Researcher: The target is a bacterial YcfA-like protein.

Target sequence: MPKTPRLTAKEVIKQLKQSGFIEVSQTGSHLKLFNPETKRTAIVPIHQGKMIPIGTLKSIEKQSGISFK

Starting nanobody: QVQLVETGGGLVQTGGSLRLSCKASGRTDDIYSVGWFRQAPGKERDFVAKIYVRPSYTTYADSVKGRFTISRDNASNMVYLLMNNLKPEDTAVYYCAADDLYTIGLNYEGSFQYWGQGTQVTVSS

This is the structural model for those sequences.
Amino acid sequence: MPKTPRLTAKEVIKQLKQSGFIEVSQTGSHLKLFNPETKRTAIVPIHQGKMIPIGTLKSIEKQSGISFK
Amino acid sequence: QVQLVETGGGLVQTGGSLRLSCKASGRTDDIYSVGWFRQAPGKERDFVAKIYVRPSYTTYADSVKGRFTISRDNASNMVYLLMNNLKPEDTAVYYCAADDLYTIGLNYEGSFQYWGQGTQVTVSS
């Protein structure tokens, strides 16, 4: 089984956008996204060029309902 | 690689209506949203309205809510801005803009990668 992918914030946000999430606000380094169809919210930390820690990625998966690839 | 062409600008009296059109062509598969911006003489370019391709969702600047309607024709890659109850303060050059799936930014001018050349809207008293 392939391991959970190692993704940057840009890669995670791209997949969220492809699934119907829109950007709604940013507080500091955290971007809040919202899916108007599912009513789910996801919060993504933006740290330029850095991979999102695996635990944080799994939290975003739980928030969003998206399985990241 | 995306080209945007605006049409429909012109001269109209206060209280009148215009519909602006934006045709997207080229490599349009990665377009995430299409928006309208406007720039009045001596002013900065301001956000007017945006429509997302996925989901089908719209946002508006407060100054145009209830008067302007943005819409999209999926089949033709056309985006429209219907402007009703026009006021002299709506006089500006209107720009169509598109962002892609890769750019991060809220309604900010800098998040839009592709821009049209603009169309003049003039609202007379």

Modeller: Every structure and every effect on binding here is a computed judgement of a predicted interface, not a measurement.

Researcher: Numbering sequentially along each chain, the first round changes the binder's Arg54 to Lys in CDR2 and Ile104 to Ala in CDR3. What happens?

Modeller: The pair is predicted to be harmless, but no improvement, so the starting design stays. Lys54 only grazes the target, losing arginine's hydrogen bond to the backbone of target Gln18. Ala104 keeps target Ile13 but no longer reaches Lys10. A new backbone hydrogen bond from binder Leu106 to target Gln26 may compensate.

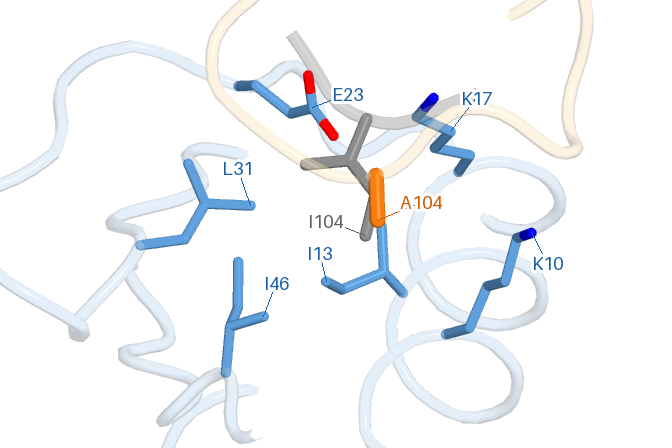
Ile104 to Ala near target Lys10 and Ile13, with the old side chain gray, the new one orange and target residues blue. Here and below, any dashes link polar atoms that lie close in one sampled model; the description keeps to bonds found in a majority of the models.

Researcher: What about Tyr102 to Gly and Leu106 to Gly, both in CDR3?

Modeller: Computed binding goes down, and the variant cannot be placed reliably. Tyr102 rests against target Lys14, and Leu106 lies along the target strand from Glu23 to Ser25. Glycine removes both side chains and may also loosen the loop.

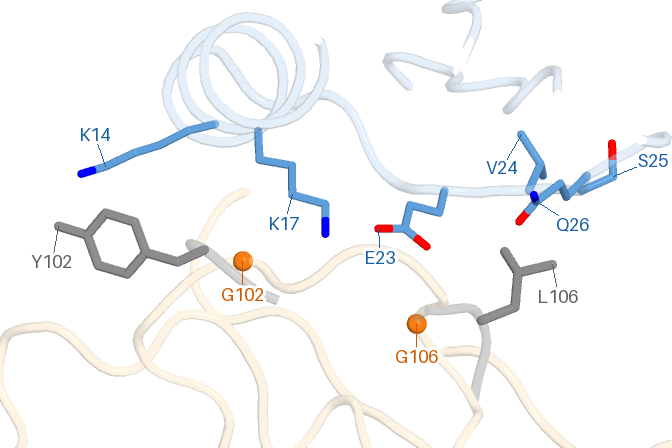
Tyr102 to Gly and Leu106 to Gly, with target Lys14 and Glu23 to Gln26.

Researcher: And Tyr32 to Leu in CDR1, with Asp100 to Trp in CDR3?

Modeller: These are predicted to be harmful, and the binding position becomes uncertain. Tyr32 leans on target Lys17 and hydrogen-bonds to the backbone of target Phe21, which leucine's side chain cannot do. Asp100 only brushes Lys17, and a bulky tryptophan might crowd that spot.

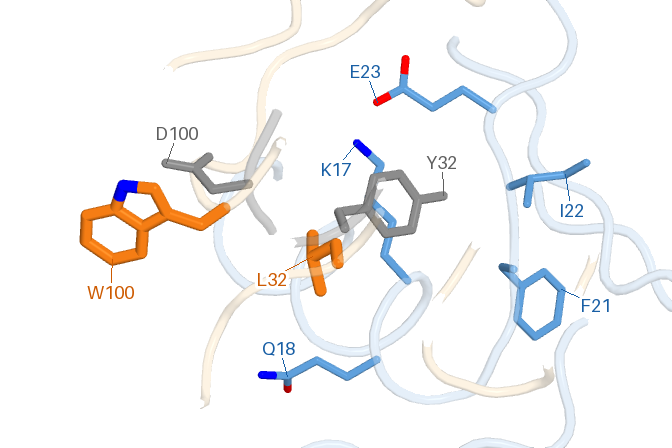
Tyr32 to Leu and Asp100 to Trp, near target Lys17 and Phe21.

Researcher: Next come Pro55 to Val in CDR2 and Asp99 to Arg in CDR3.

Modeller: Computed binding goes up, making this the best design so far. Asp99 has no lasting contact, whereas Arg99 forms a salt bridge with target Glu23, despite the like charge of target Lys17 nearby. Val55 keeps proline's contacts with target Gly20 and Pro36 but gives up Ile22 and Glu37. Elsewhere, binder Tyr32 and Leu101 gain backbone-directed hydrogen bonds to target Glu23 and Lys17, respectively, and binder Arg54 settles against target Gln18. The salt bridge is a plausible cause, though the mutations arrive together.

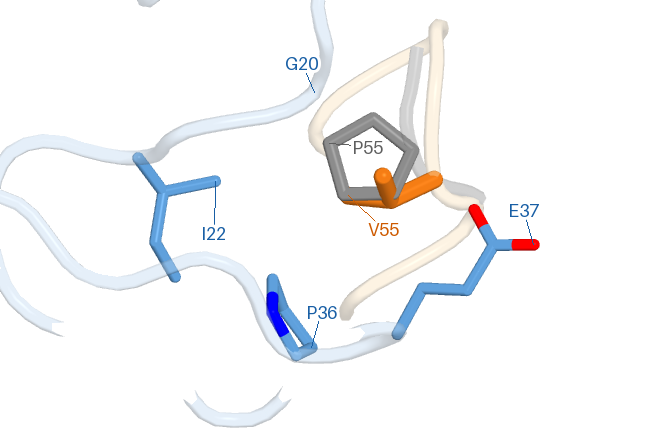
Pro55 to Val beside target Gly20, Ile22, Pro36 and Glu37.

Researcher: Building on that, how do Tyr52 to Glu in CDR2 and Leu106 to Phe fare?

Modeller: Predicted binding falls sharply. Glu52 still touches target Ile22, but puts a charge where an aromatic ring covered a hydrophobic side chain, probably a poor trade. Phe106 follows the target strand without reaching Gln26, as leucine now does, and binder Arg54 slips off target Gln18.

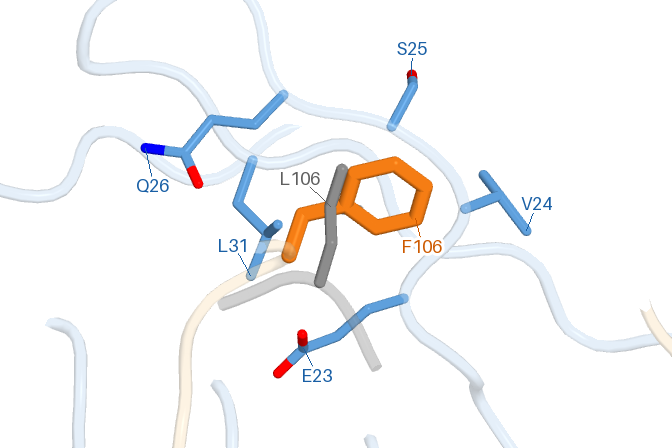
Leu106 to Phe along target Glu23 to Gln26.

Researcher: Suppose Arg99 goes back to Asp, alongside Gln113 to Asp in CDR3?

Modeller: That is predicted to be harmful. The salt bridge to target Glu23 disappears, as does binder Tyr32's bond to that residue's backbone. Binder Ile104 and Leu106 also lose contacts, although Tyr102 gains a hydrogen bond to target Lys14. Position 113 stays off the target either way, so losing the arginine is the likelier cause.

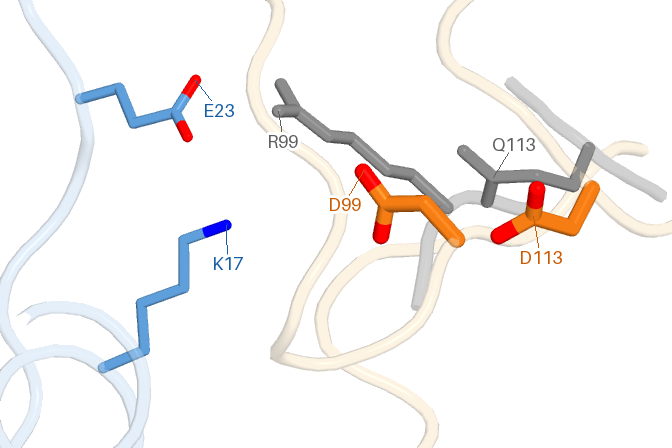
Arg99 to Asp and Gln113 to Asp, with target Lys17 and Glu23.

Researcher: What do Tyr32 to Val and Leu106 to Gln do?

Modeller: Computed binding drops steeply, and no dependable complex emerges. Valine lacks tyrosine's reach and the hydroxyl for bonding to the target backbone at Phe21 and Glu23. Glutamine makes the side chain along the target strand polar. Either could be responsible.

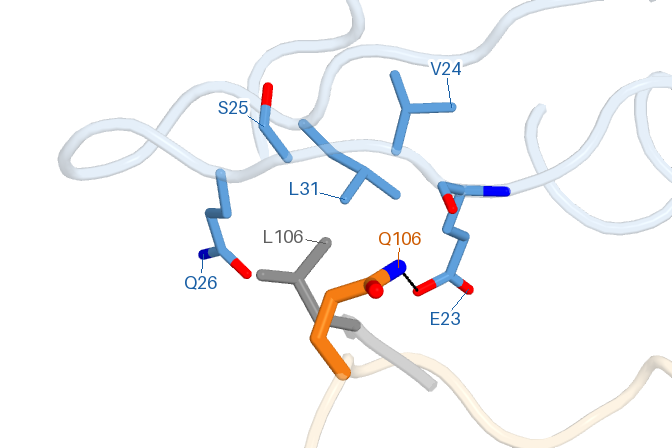
Leu106 to Gln beside target Glu23 to Gln26.

Researcher: How about Leu101 to Trp and Tyr102 to Trp in CDR3?

Modeller: The prediction is that they are harmful. Trp101 keeps leucine's contacts with target Lys17 and Gln18, and Trp102 still meets Lys14, so the larger rings find no new partners. Binder Arg54 trades packing against target Gln18 for a hydrogen bond to its backbone, and Tyr32 loses its bond to target Glu23. The bulk may nudge neighbouring loops.

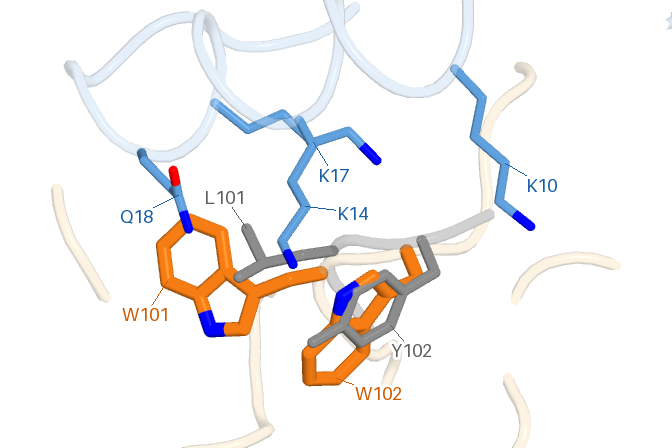
Leu101 to Trp and Tyr102 to Trp, near target Lys14, Lys17 and Gln18.

Researcher: And Asp100 to Asn with Tyr102 to Arg?

Modeller: Computed binding goes down a long way, leaving no trustworthy placement. The pair removes a negative charge near target Lys17 and adds a positive one near Lys14. Repulsion from this lysine-rich helix is a reasonable guess.

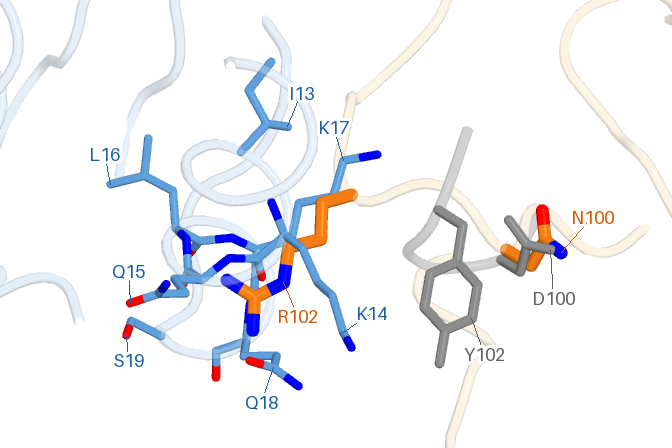
Asp100 to Asn and Tyr102 to Arg, laid onto the earlier design's pose beside target Lys14 and Lys17.

Researcher: This round combines Val34 to Ile in CDR1, Tyr57 to Ile in CDR2, Tyr102 to Thr and Gln113 to Asp.

Modeller: The set is predicted to be helpful and becomes the best design so far. Thr102 meets target Lys10 as well as Lys14, so a small, uncharged side chain seems to fit this helix. Binder Leu101 gains target Lys14, and Tyr32 gains target Ile22 while losing its bond to Phe21. Ile57 only skims target Pro36, where tyrosine covered both it and Ile22. Positions 34 and 113 make no lasting contact. No single mutation can take the credit.

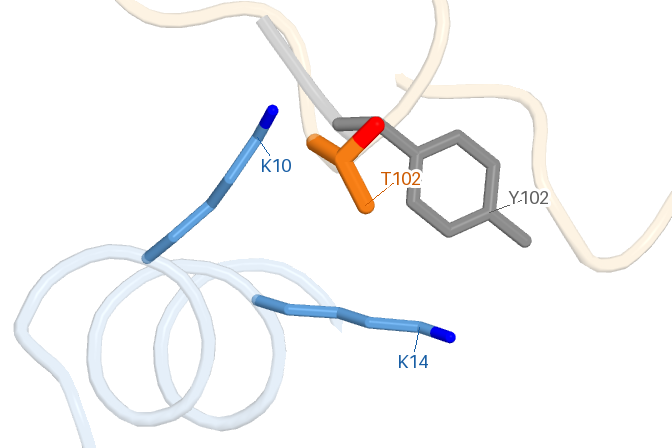
Tyr102 to Thr beside target Lys10 and Lys14.

Researcher: From there, what about Leu106 to Gly with Phe112 to Tyr in CDR3?

Modeller: Computed binding goes down. Glycine gives up leucine's whole contact with target Glu23 to Gln26, and binder Ile104 shifts from target Lys10 to Leu31. Neither ring at 112 engages the target, which points to the missing leucine.

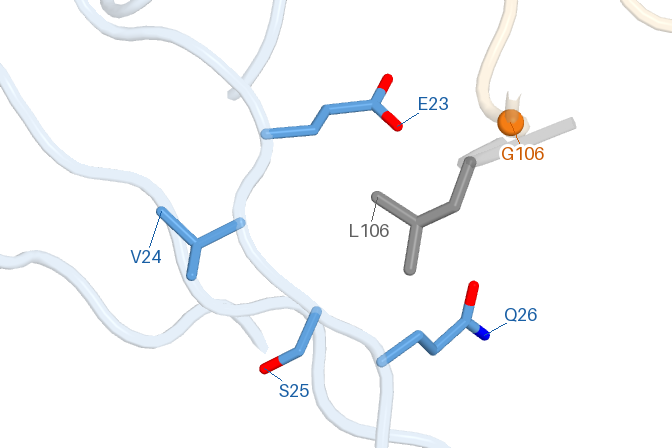
Leu106 to Gly along target Glu23 to Gln26.

Researcher: What happens with Val53 to Trp in CDR2 and Glu109 to Pro in CDR3?

Modeller: They are predicted to be very harmful, with the binder's position left unresolved. Neither original residue holds the target, so contacts don't explain this. Proline might distort CDR3, or tryptophan might disturb CDR2.

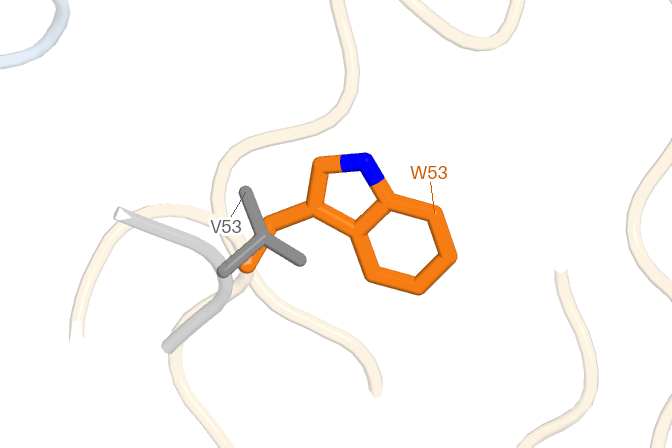
Val53 to Trp, with no target residue close enough to be drawn.

Researcher: And Ser33 to Ala in CDR1, paired with Leu106 to Gly?

Modeller: Predicted binding is weaker. The strand contact vanishes again, and binder Ile104 again swaps target Lys10 for Leu31, although Ile57 picks up target Ile22. Position 33 stays clear of the target. The same pattern with a different partner mutation strengthens the case for Leu106.

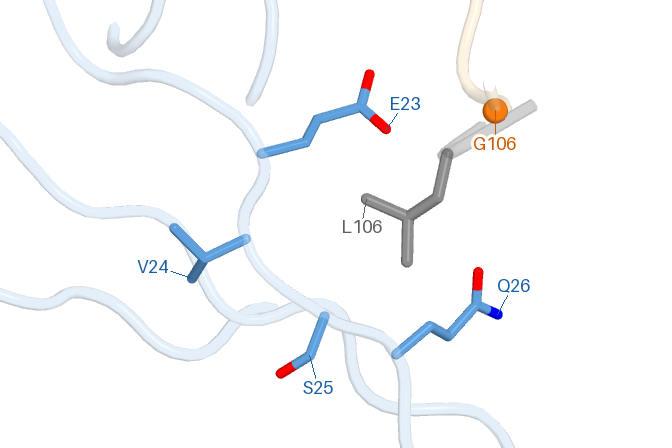
Leu106 to Gly next to target Glu23, Val24, Ser25 and Gln26.

Researcher: What if Ser33 to Ala comes with Val53 to Trp?

Modeller: Computed binding goes up, and this is now the best design so far. Neither position holds the target before or after, so any benefit is presumably indirect, perhaps through loop shape. It also suggests that Gly106 and Pro109 were the trouble in the earlier pairings.

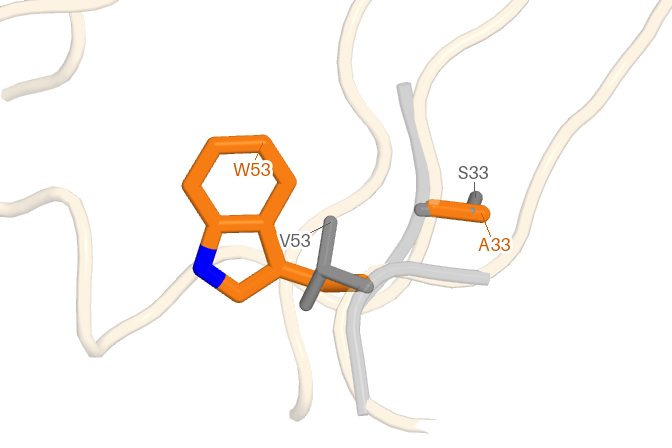
Ser33 to Ala and Val53 to Trp, with no target residue near enough to be drawn.

Researcher: On that design, how do Arg54 to Val and Ile104 to Gln fare?

Modeller: The predicted harm is large. Position 54 leaves target Gln18 for Gly20. Gln104 only grazes target Ile13, Glu23 and Ile46, where isoleucine nestled against Lys10 and Ile13. Alanine was tolerated there earlier, so polarity may matter more than size, though Val54 could share the blame.

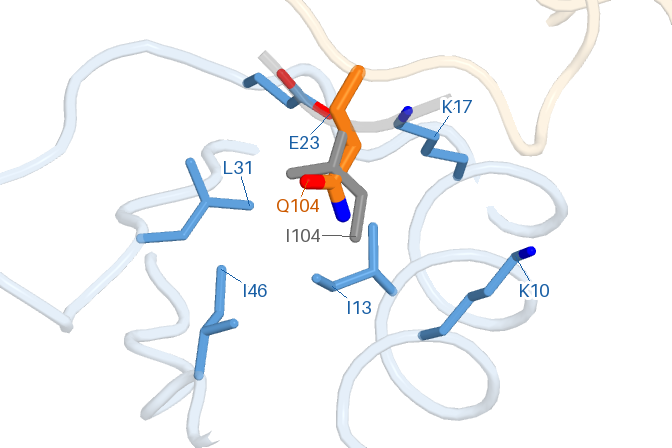
Ile104 to Gln among target Lys10, Ile13, Glu23 and Ile46.

Researcher: What about Tyr52 to Lys and Leu101 to Ile?

Modeller: Computed binding falls heavily, and the complex cannot be modelled with confidence. Lysine puts a charge where the ring covers target Ile22. Isoleucine branches closer to the backbone than leucine, which might upset the fit against target Lys14, Lys17 and Gln18.

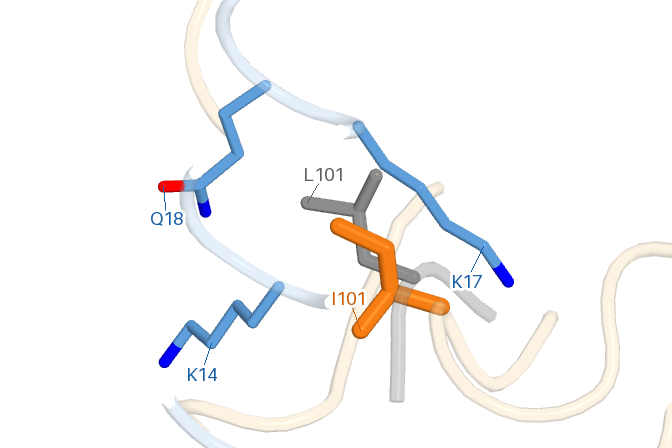
Leu101 to Ile beside target Lys14, Lys17 and Gln18.

Researcher: And Tyr52 to Asn with Ile104 to Leu?

Modeller: This pair is predicted to be strongly harmful. Asn52 still touches target Ile22 but offers little hydrophobic surface. Leu104 keeps only target Ile13, and binder Thr102 loses target Lys10 too. Every replacement of Tyr52 has accompanied a large predicted loss, suggesting the ring matters.

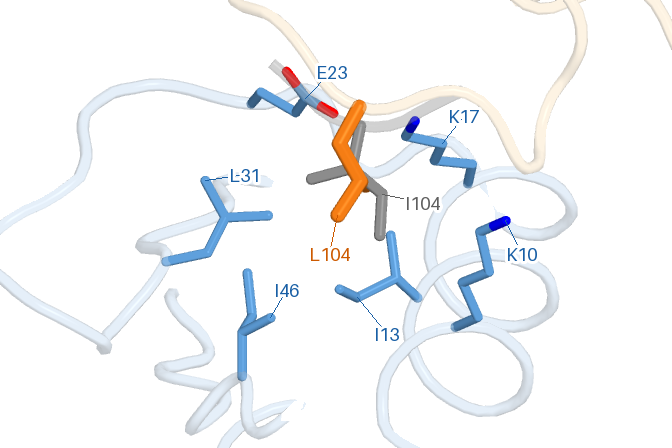
Ile104 to Leu near target Lys10 and Ile13.

Researcher: What comes of Leu101 to Tyr, Thr102 to Ile, Thr103 to Ser and Leu106 to Phe, all in CDR3?

Modeller: Computed binding goes far down, with no reliable arrangement to inspect. The original residues span the target's helix and strand, including Thr103's backbone hydrogen bond to target Lys17. Larger rings may misalign this stretch, but the effects cannot be separated.

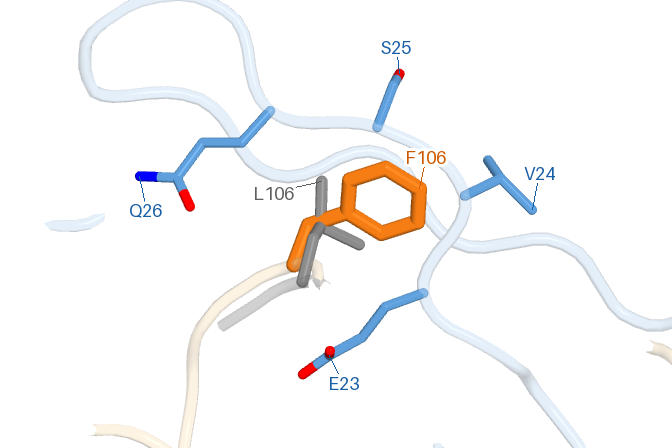
Leu106 to Phe against target Glu23 to Gln26.

Researcher: Which design comes out best overall?

Modeller: The one from the Ser33 to Ala and Val53 to Trp round, which also carries Ile34, Val55, Ile57, Arg99, Thr102 and Asp113. Its interface is confidently modelled, and its predicted binding is far better than at the start.

Final sequence: QVQLVETGGGLVQTGGSLRLSCKASGRTDDIYAIGWFRQAPGKERDFVAKIYWRVSITTYADSVKGRFTISRDNASNMVYLLMNNLKPEDTAVYYCAARDLTTIGLNYEGSFDYWGQGTQVTVSS

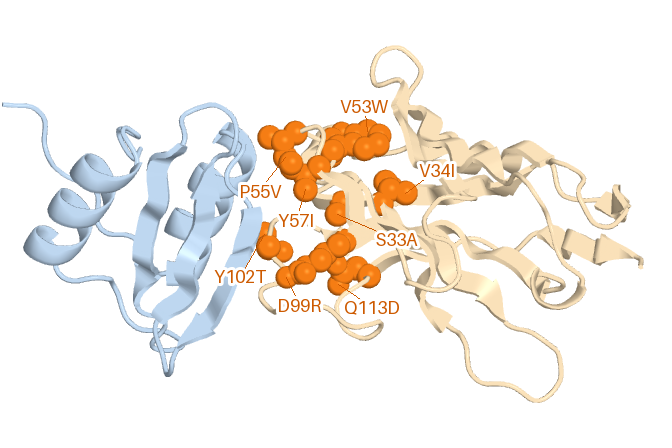
The final complex, with the target pale blue, the binder pale orange and side chains that differ from the start as orange spheres.

Researcher: So what does this target want from a binder?

Modeller: The predictions favor a CDR3 that bridges helix and strand. Against the target helix, from Lys10 to Gln18, they favor Leu101, a compact, uncharged Thr102 and a nonpolar Ile104. Along the strand, they favor Leu106 and a positive Arg99 paired with target Glu23. The backbones of binder Leu101 and Thr103 bond to target Lys17, and that of Gly105 to target Glu23.

From the other loops, they favor Tyr32, with a ring to cover target Lys17 and Ile22 and a hydroxyl for Glu23's backbone, and Tyr52 over target Ile22. Binder Arg54 rests on target Gln18, while hydrophobic Val55 and Ile57 cover target Pro36.

They disfavor charged or small polar residues at binder position 52, losing the ring at 32, glutamine at 104, replacing Leu106, extra bulk at 101, positive charge at 102 and proline at 109. Since mutations always come in groups, each of these preferences is an inference.